Interviewer: Our target is limonene-1,2-epoxide hydrolase from Betaproteobacteria: MSTELNKQVAREFFRRFDAKDIAGALATMTDDATWWLAGRPEAIPTAGVKTKAQIARVFQAMMDQLKDGLRMEVTGAIAEGDQVALEVVSHGELHNGRTYRNQYHVLVTVRDGKISAVKEYLDTQHVVEVWFTPQT

The starting binder is a 119-residue nanobody: QLQLVETGGGLVKPGGSLRLSCVVSGFPLIFFIMAWVRQAPGKELEWVSSILSVLGEIYYEDSVKGRFTISTDNAKNTLYLQMSSLKPEDTAVYYCARERPGVRIYDYWGQGTQVTVSS

Structure prediction before any mutation:
Amino acid sequence: MSTELNKQVAREFFRRFDAKDIAGALATMTDDATWWLAGRPEAIPTAGVKTKAQIARVFQAMMDQLKDGLRMEVTGAIAEGDQVALEVVSHGELHNGRTYRNQYHVLVTVRDGKISAVKEYLDTQHVVEVWFTPQT
Amino acid sequence: QLQLVETGGGLVKPGGSLRLSCVVSGFPLIFFIMAWVRQAPGKELEWVSSILSVLGEIYYEDSVKGRFTISTDNAKNTLYLQMSSLKPEDTAVYYCARERPGVRIYDYWGQGTQVTVSS
């Protein structure tokens, strides 16, 4: 599959996620796909390698905390072989009044026209402050 | 405000059952390791069970396996411990707590609920 087709596959996940179509975004992934989340598990219990079923539950738990989903914009992409590296920005408003705005570098592996692996790098300090620090 | 409130304790005969509840406010429990911890009179704290609901990970102390079931209702932000086949040695104050990953250290606690198993 060409690097341009691989870029399209990777971008399509984020387009569907941006549109609040979480099930559709997950459908771009293989059944055995893995998703690695950056972070120290001491501060971010969801950090590390997740199965597709596990990351699906994480996405749903996040969406439940957000007033109107999570906007996601791919701002750049490069590809080589079966891998795509994406630059992404996000914005969402939480029911608890917090604003989540993050910047990501996402390494996506594509197999047979679907995402088979993701490594997600982002501002983990912001993740802790928004998602894992209790309201006072 | 951050609060963990346990209910459901009481006096029960050996072989009986109780269901403990812990209502959590101040954070969505689905993202965190939640634990039941108990302290019998004159004894140290003893970890009973943990759950990380978002990942489907559940763990039990050996002496309670097959008798106790930990679960959550994430819509109600509530943690449960279903206890059956209760024994006198299960007599303790039971606490709901948030567990730090990788260690048995708890950063938020409830007030506890008394469970007494006696004839």
């Amino acid at each position: 599959m060409s690097t341009e087709l691989n870029k399209q596959v990777a971008r399509e996940f984020f387009r569907r996620f941006d549109a609040k179509d979480i099930a559709g975004a997950l459908a771009t992934m293989t059944d055995d796909a893995t998703w690695w989340l950056a972070g120290r598990p001491e501060a971010i219990p969801t950090a590390g390698v997740k199965t597709k079923a596990q990351i699906a539950r994480v996405f749903q738990a996040m969406m439940d905390q957000l007033k109107d989903g999570l906007r996601m914009e791919v701002t750049g992409a490069i590809a080589e072989g079966d891998q795509v590296a994406l630059e992404v920005v996000s914005h969402g408003e939480l029911h608890n009044g917090r604003t989540y705005r993050n910047q990501y570098h996402v390494l996506v592996t594509v197999r047979d026209g679907k995402i088979s692996a993701v490594k997600e790098y982002l501002d983990t300090q912001h993740v802790v402050e928004v998602w894992f620090t209790p309201q006072t | 405000q951050l609060q963990l409130v346990e209910t459901g304790g009481g006096l029960v005969k050996p072989g009986g059952s109780l269901r403990l509840s812990c209502v959590v406010s101040g954070f969505p429990l689905i993202f965190f390791i939640m634990a039941w911890v108990r302290q019998a009179p004159g004894k140290e704290l003893e970890w009973v069970s943990s759950i990380l609901s978002v990942l489907g990970e559940i763990y039990y102390e050996d002496s309670v396996k097959g008798r106790f079931t930990i679960s959550t209702d994430n819509a109600k932000n509530t943690l449960y411990l279903q206890m059956s086949s209760l024994k006198p040695e299960d007599t303790a104050v039971y606490y709901c707590a948030r567990e730090r990953p990788g260690v048995r250290i708890y950063d938020y606690w409830g007030q506890g609920t008394q469970v007494t198993v006696s004839s």

Where does it sit?

Designer: Across target helices and neighbouring loops. In CDR1, F31 lies against target A61, M62, W131 and F132. CDR2 meets target K50, Q54, R57 and V58, while CDR3 reaches target P41, E42, P45 and P134. Numbering is sequential along each chain, not an antibody scheme. All structures and binding changes here are computed, with no confirmation by measurement.

Interviewer: In the model, does the binder mutation F32N tighten or loosen the complex?

Designer: It tightens it greatly, and this mutant becomes the incumbent. In CDR1, F32 rests on target F132, which the smaller asparagine only brushes. Binder R98 gains a hydrogen bond to that residue's backbone and contact with target P134. Removing the ring may give the arginine room.

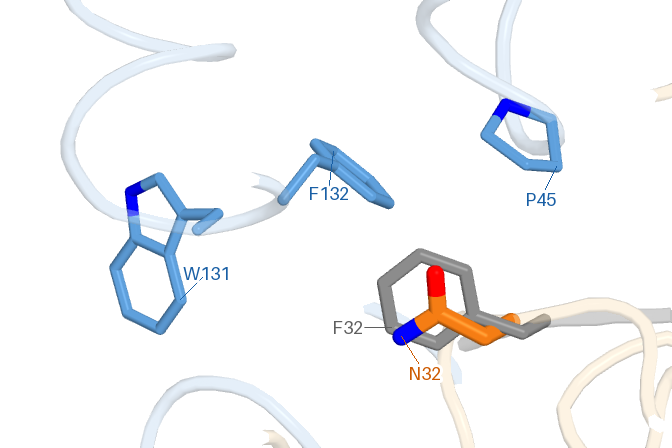
F32N near target P45, W131 and F132, with the old side chain gray, the new one orange and target residues blue. Here and below, any dashes link polar atoms that lie close in one sampled model; only those that persist from model to model count as bonds in the text.

Interviewer: Does L52P/G56K improve complementarity?

Designer: No, predicted binding worsens sharply. Proline at 52 loses contact with target P45 and may distort CDR2. Lysine, like the glycine before it, hardly meets target R57, but brings a like charge nearby. Either could outweigh the contacts CDR1 gains.

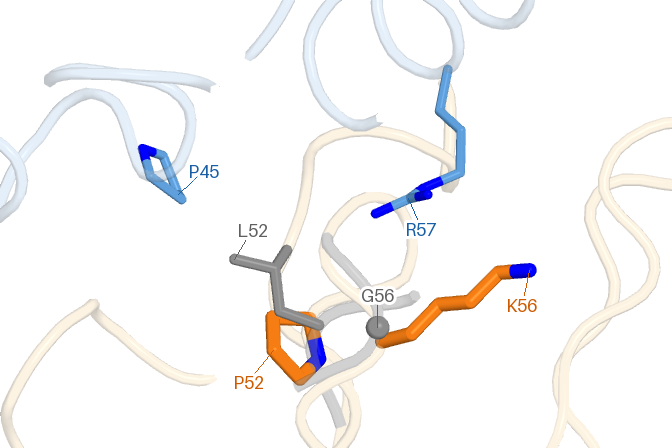
L52P/G56K with target P45 and R57.

Interviewer: Any binding benefit from G26R/P28N/R98K?

Designer: None. It's a large predicted liability. Binder R26 keeps its backbone hydrogen bond with target Q135 and adds a bond to T136, while position 28 trades packing on target Q65 for a hydrogen bond. But K98 loses arginine's hold on target F132 and P134, plausibly the main cost.

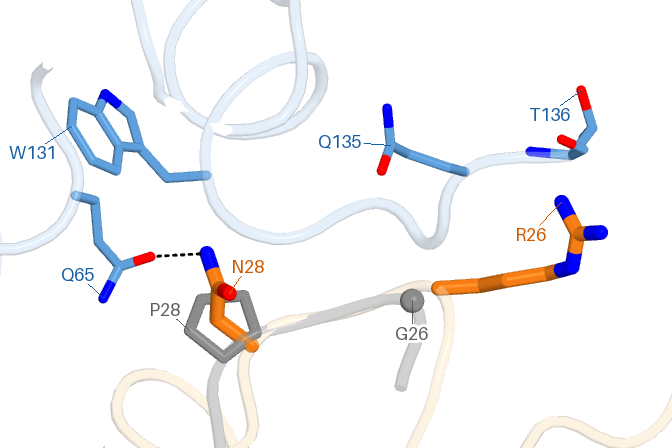
G26R/P28N with target Q65, W131, Q135 and T136.

Interviewer: Would swapping the incumbent for the F31L mutant improve our hit?

Designer: No, it's a lateral change in the model, so the incumbent stays. Leucine keeps target A61 and F132 but gives up M62 and W131. The ring's extra reach seems dispensable.

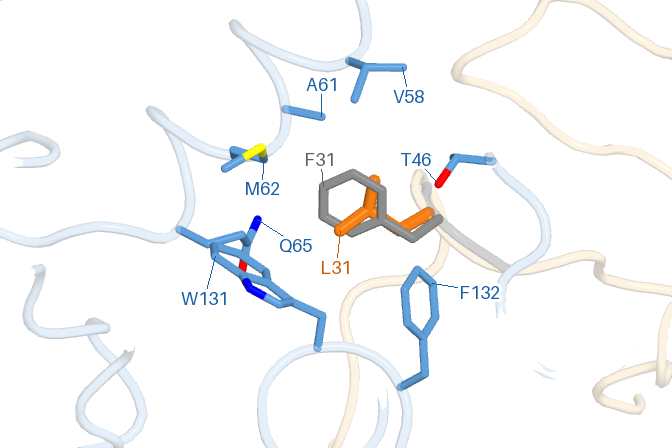
F31L with target T46, V58, A61, M62, Q65, W131 and F132.

Interviewer: Does F31L/R100I/V103T tighten or loosen the complex?

Designer: Neither; modelled binding is about unchanged, and nothing carries forward. L31 again meets target A61 and F132. In CDR3, I100 grazes target E42 where arginine has no stable contact, and neither residue at 103 engages the target.

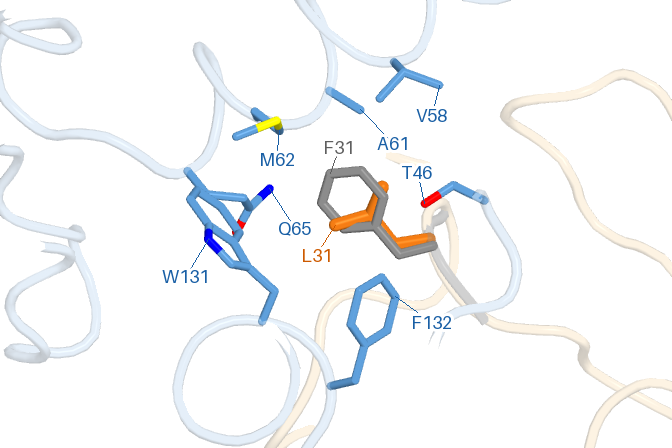
F31L among target T46, V58, A61, M62, Q65, W131 and F132.

Interviewer: Does P28D/L55W/R98N improve the fit?

Designer: No, predicted binding is far worse. In the incumbent, P28 meets target Q65, L55 meets target K50 and Q54, and R98 holds target F132 and P134. The mutant cannot be placed reliably, so there are no new contacts to explain the loss.

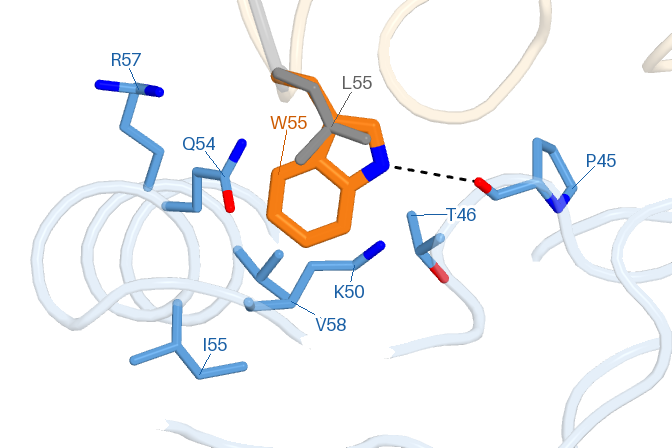
L55W with nearby target residues including K50, Q54 and R57.

Interviewer: Any benefit from G26W/L55V?

Designer: None; the predicted penalty is large. Valine retains leucine's contacts with target K50 and Q54. Tryptophan lies against target P134 and Q135 but loses glycine's backbone hydrogen bond with Q135. Added bulk may be a poor substitute for that pairing, though the shorter valine could also contribute.

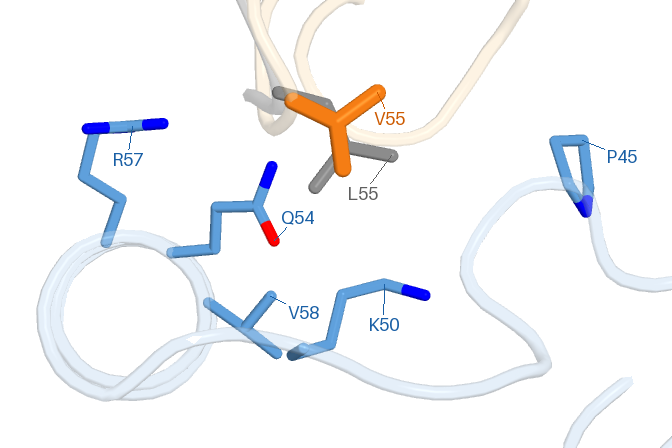
L55V with target P45, K50, Q54, R57 and V58.

Interviewer: Would switching to R100I/G102R improve our hit?

Designer: Yes, a predicted improvement, and it becomes the incumbent. Neither original CDR3 residue makes lasting contact. Now I100 grazes target E42 and R102 rests on target P41. R100I also appears in an earlier neutral mutant, which hints that R102 matters, perhaps by placing a long, positive side chain near the acidic E42. It isn't tested alone, however.

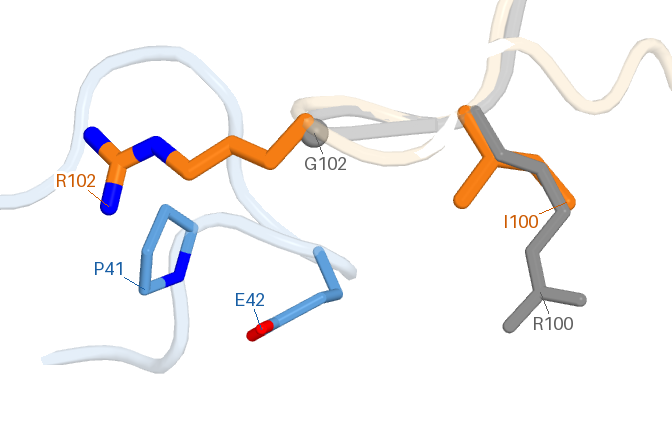
R100I/G102R with target P41 and E42.

Interviewer: Does F31L/I33L/G56E tighten or loosen the modelled complex?

Designer: It tightens it, and all three mutations join the incumbent. Where glycine scarcely reaches target R57, E56 lies against it and forms a salt bridge. L31 keeps target A61 and F132, and position 33 still only skims target P45. Charge pairing is the likeliest explanation, although the mutations arrive together.

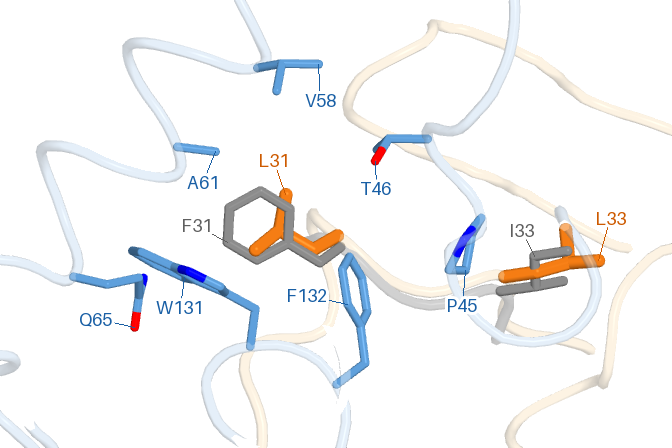
F31L/I33L with target residues including P45, A61 and F132.

Interviewer: Does G26L/R102F/Y108K improve complementarity?

Designer: No, computed binding falls steeply. In the current incumbent, R102 forms a salt bridge with target E42; phenylalanine keeps only the contact with target P41. K108 still meets target P134, but binder L2 no longer does. L26 preserves the backbone bond with target Q135. The lost charge pair and thinner packing around P134 may both matter.

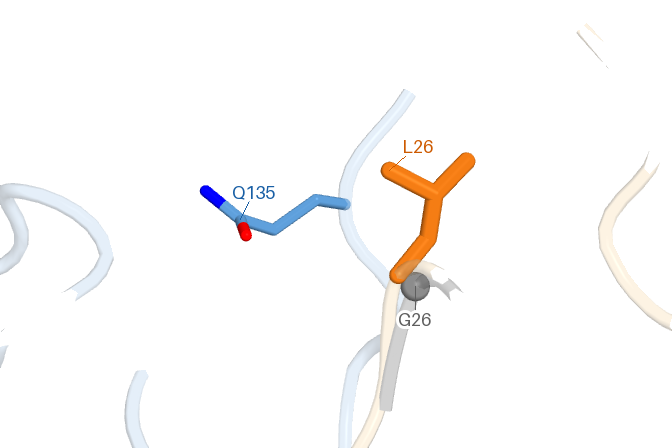
G26L with target Q135.

Interviewer: Any binding benefit from Y106F?

Designer: No benefit and no harm are predicted, so Y106 stays. Neither ring at this CDR3 position makes steady contact with the target, which probably explains why the hydroxyl matters little.

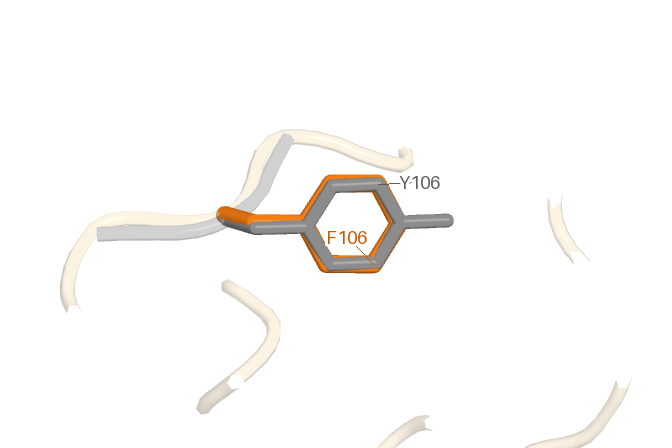
Y106F, with no target residue close enough to draw.

Interviewer: Would L31F/N32I/R102W improve on the incumbent?

Designer: No, it's a major predicted setback. F31 regains target M62 and W131, but I32 loses asparagine's light touch on target P45 and F132. W102 keeps target P41 without the salt bridge to E42. Binder Q1 and F27 gain contacts, while G26 loses its bond with target Q135, and I100 and P101 lose packing on target E42 and P41. That suggests an unfavorable shift across the interface.

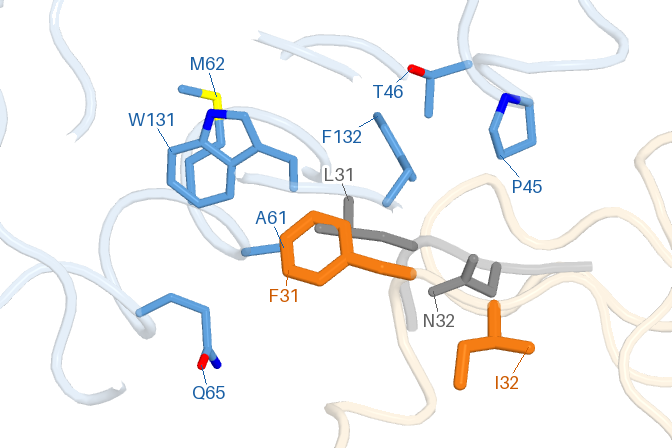
L31F/N32I with target residues including P45, M62, W131 and F132.

Interviewer: Does G26V/F27V tighten or loosen the complex?

Designer: It loosens it in the model. Both valines touch target P134, as F27 does, but position 26 loses its backbone bond with target Q135, and binder R98 slips off P134. A branched valine may resist the backbone shape glycine allows, though losing the neighbouring ring could matter too.

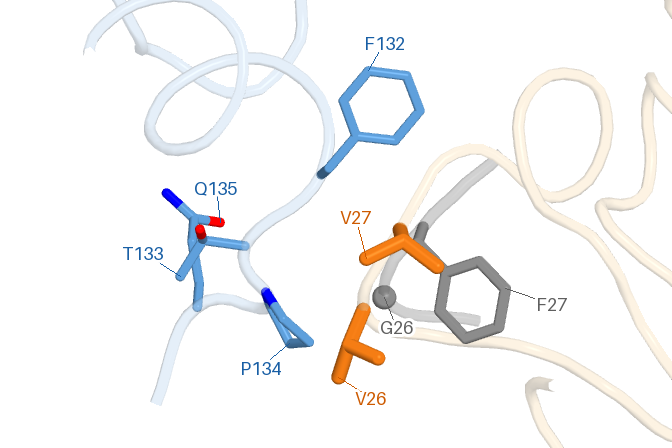
G26V/F27V with target F132, T133, P134 and Q135.

Interviewer: Does L52M/R98V make a better-fitting interface?

Designer: No, predicted binding worsens. Methionine adds target T46 to leucine's contact with P45, and binder L55 gains a backbone hydrogen bond to target Q54. However, V98 loses target F132 and P134, and R102's salt bridge disappears. Valine has neither arginine's reach nor its side-chain hydrogen-bond donors, a likely cost.

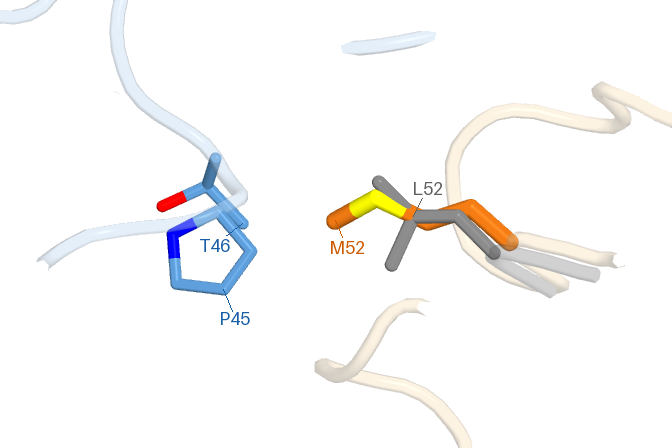
L52M with target P45 and T46.

Interviewer: Any benefit from L52F/E57L/Y108L?

Designer: None. It's a severe liability in the model. F52 adds target T46 alongside P45, but binder L57 loses glutamate's faint contact with target Q54. L108 only grazes target P134, where tyrosine packs, and R102 again loses its salt bridge. These losses may outweigh the broader contact at 52.

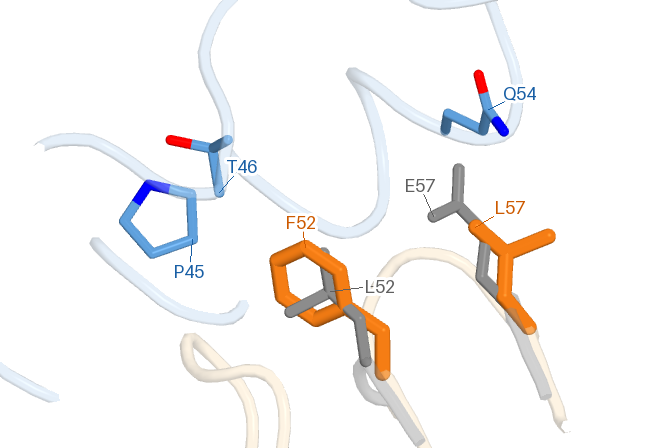
L52F/E57L with target P45, T46 and Q54.

Interviewer: Which design comes out best overall?

Designer: The one carrying F31L/F32N/I33L/G56E/R100I/G102R: QLQLVETGGGLVKPGGSLRLSCVVSGFPLILNLMAWVRQAPGKELEWVSSILSVLEEIYYEDSVKGRFTISTDNAKNTLYLQMSSLKPEDTAVYYCAREIPRVRIYDYWGQGTQVTVSS

Its interface is confidently modelled, and its predicted binding is far better than the starting design's.

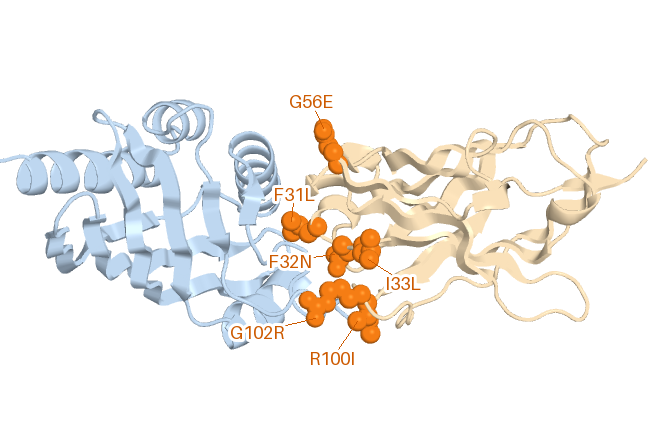
The final complex, with the target pale blue, the binder pale orange and side chains that differ from the start as orange spheres.

Interviewer: What does this target want from a binder?

Designer: The predictions favor hydrophobic packing flanked by complementary charges: binder E56 opposite target R57, and binder R102 opposite target E42. Between them, binder L52, V54, L55 and P101 supply nonpolar contacts, and either leucine or phenylalanine serves at 31.

Near the target's C-terminus, they favor a small, polar asparagine at binder position 32 and arginine at 98, which reaches the backbone of target F132. Binder G26 pairs with the backbone of target Q135, while binder F27 and Y108 lie against target P134.

They disfavor mutants that replace G26, L52, L55, R98 or Y108, or put an aromatic ring at 102, although all that evidence comes from combined mutations. Above all, they argue against gaining extra packing at the cost of a backbone hydrogen bond or a salt bridge.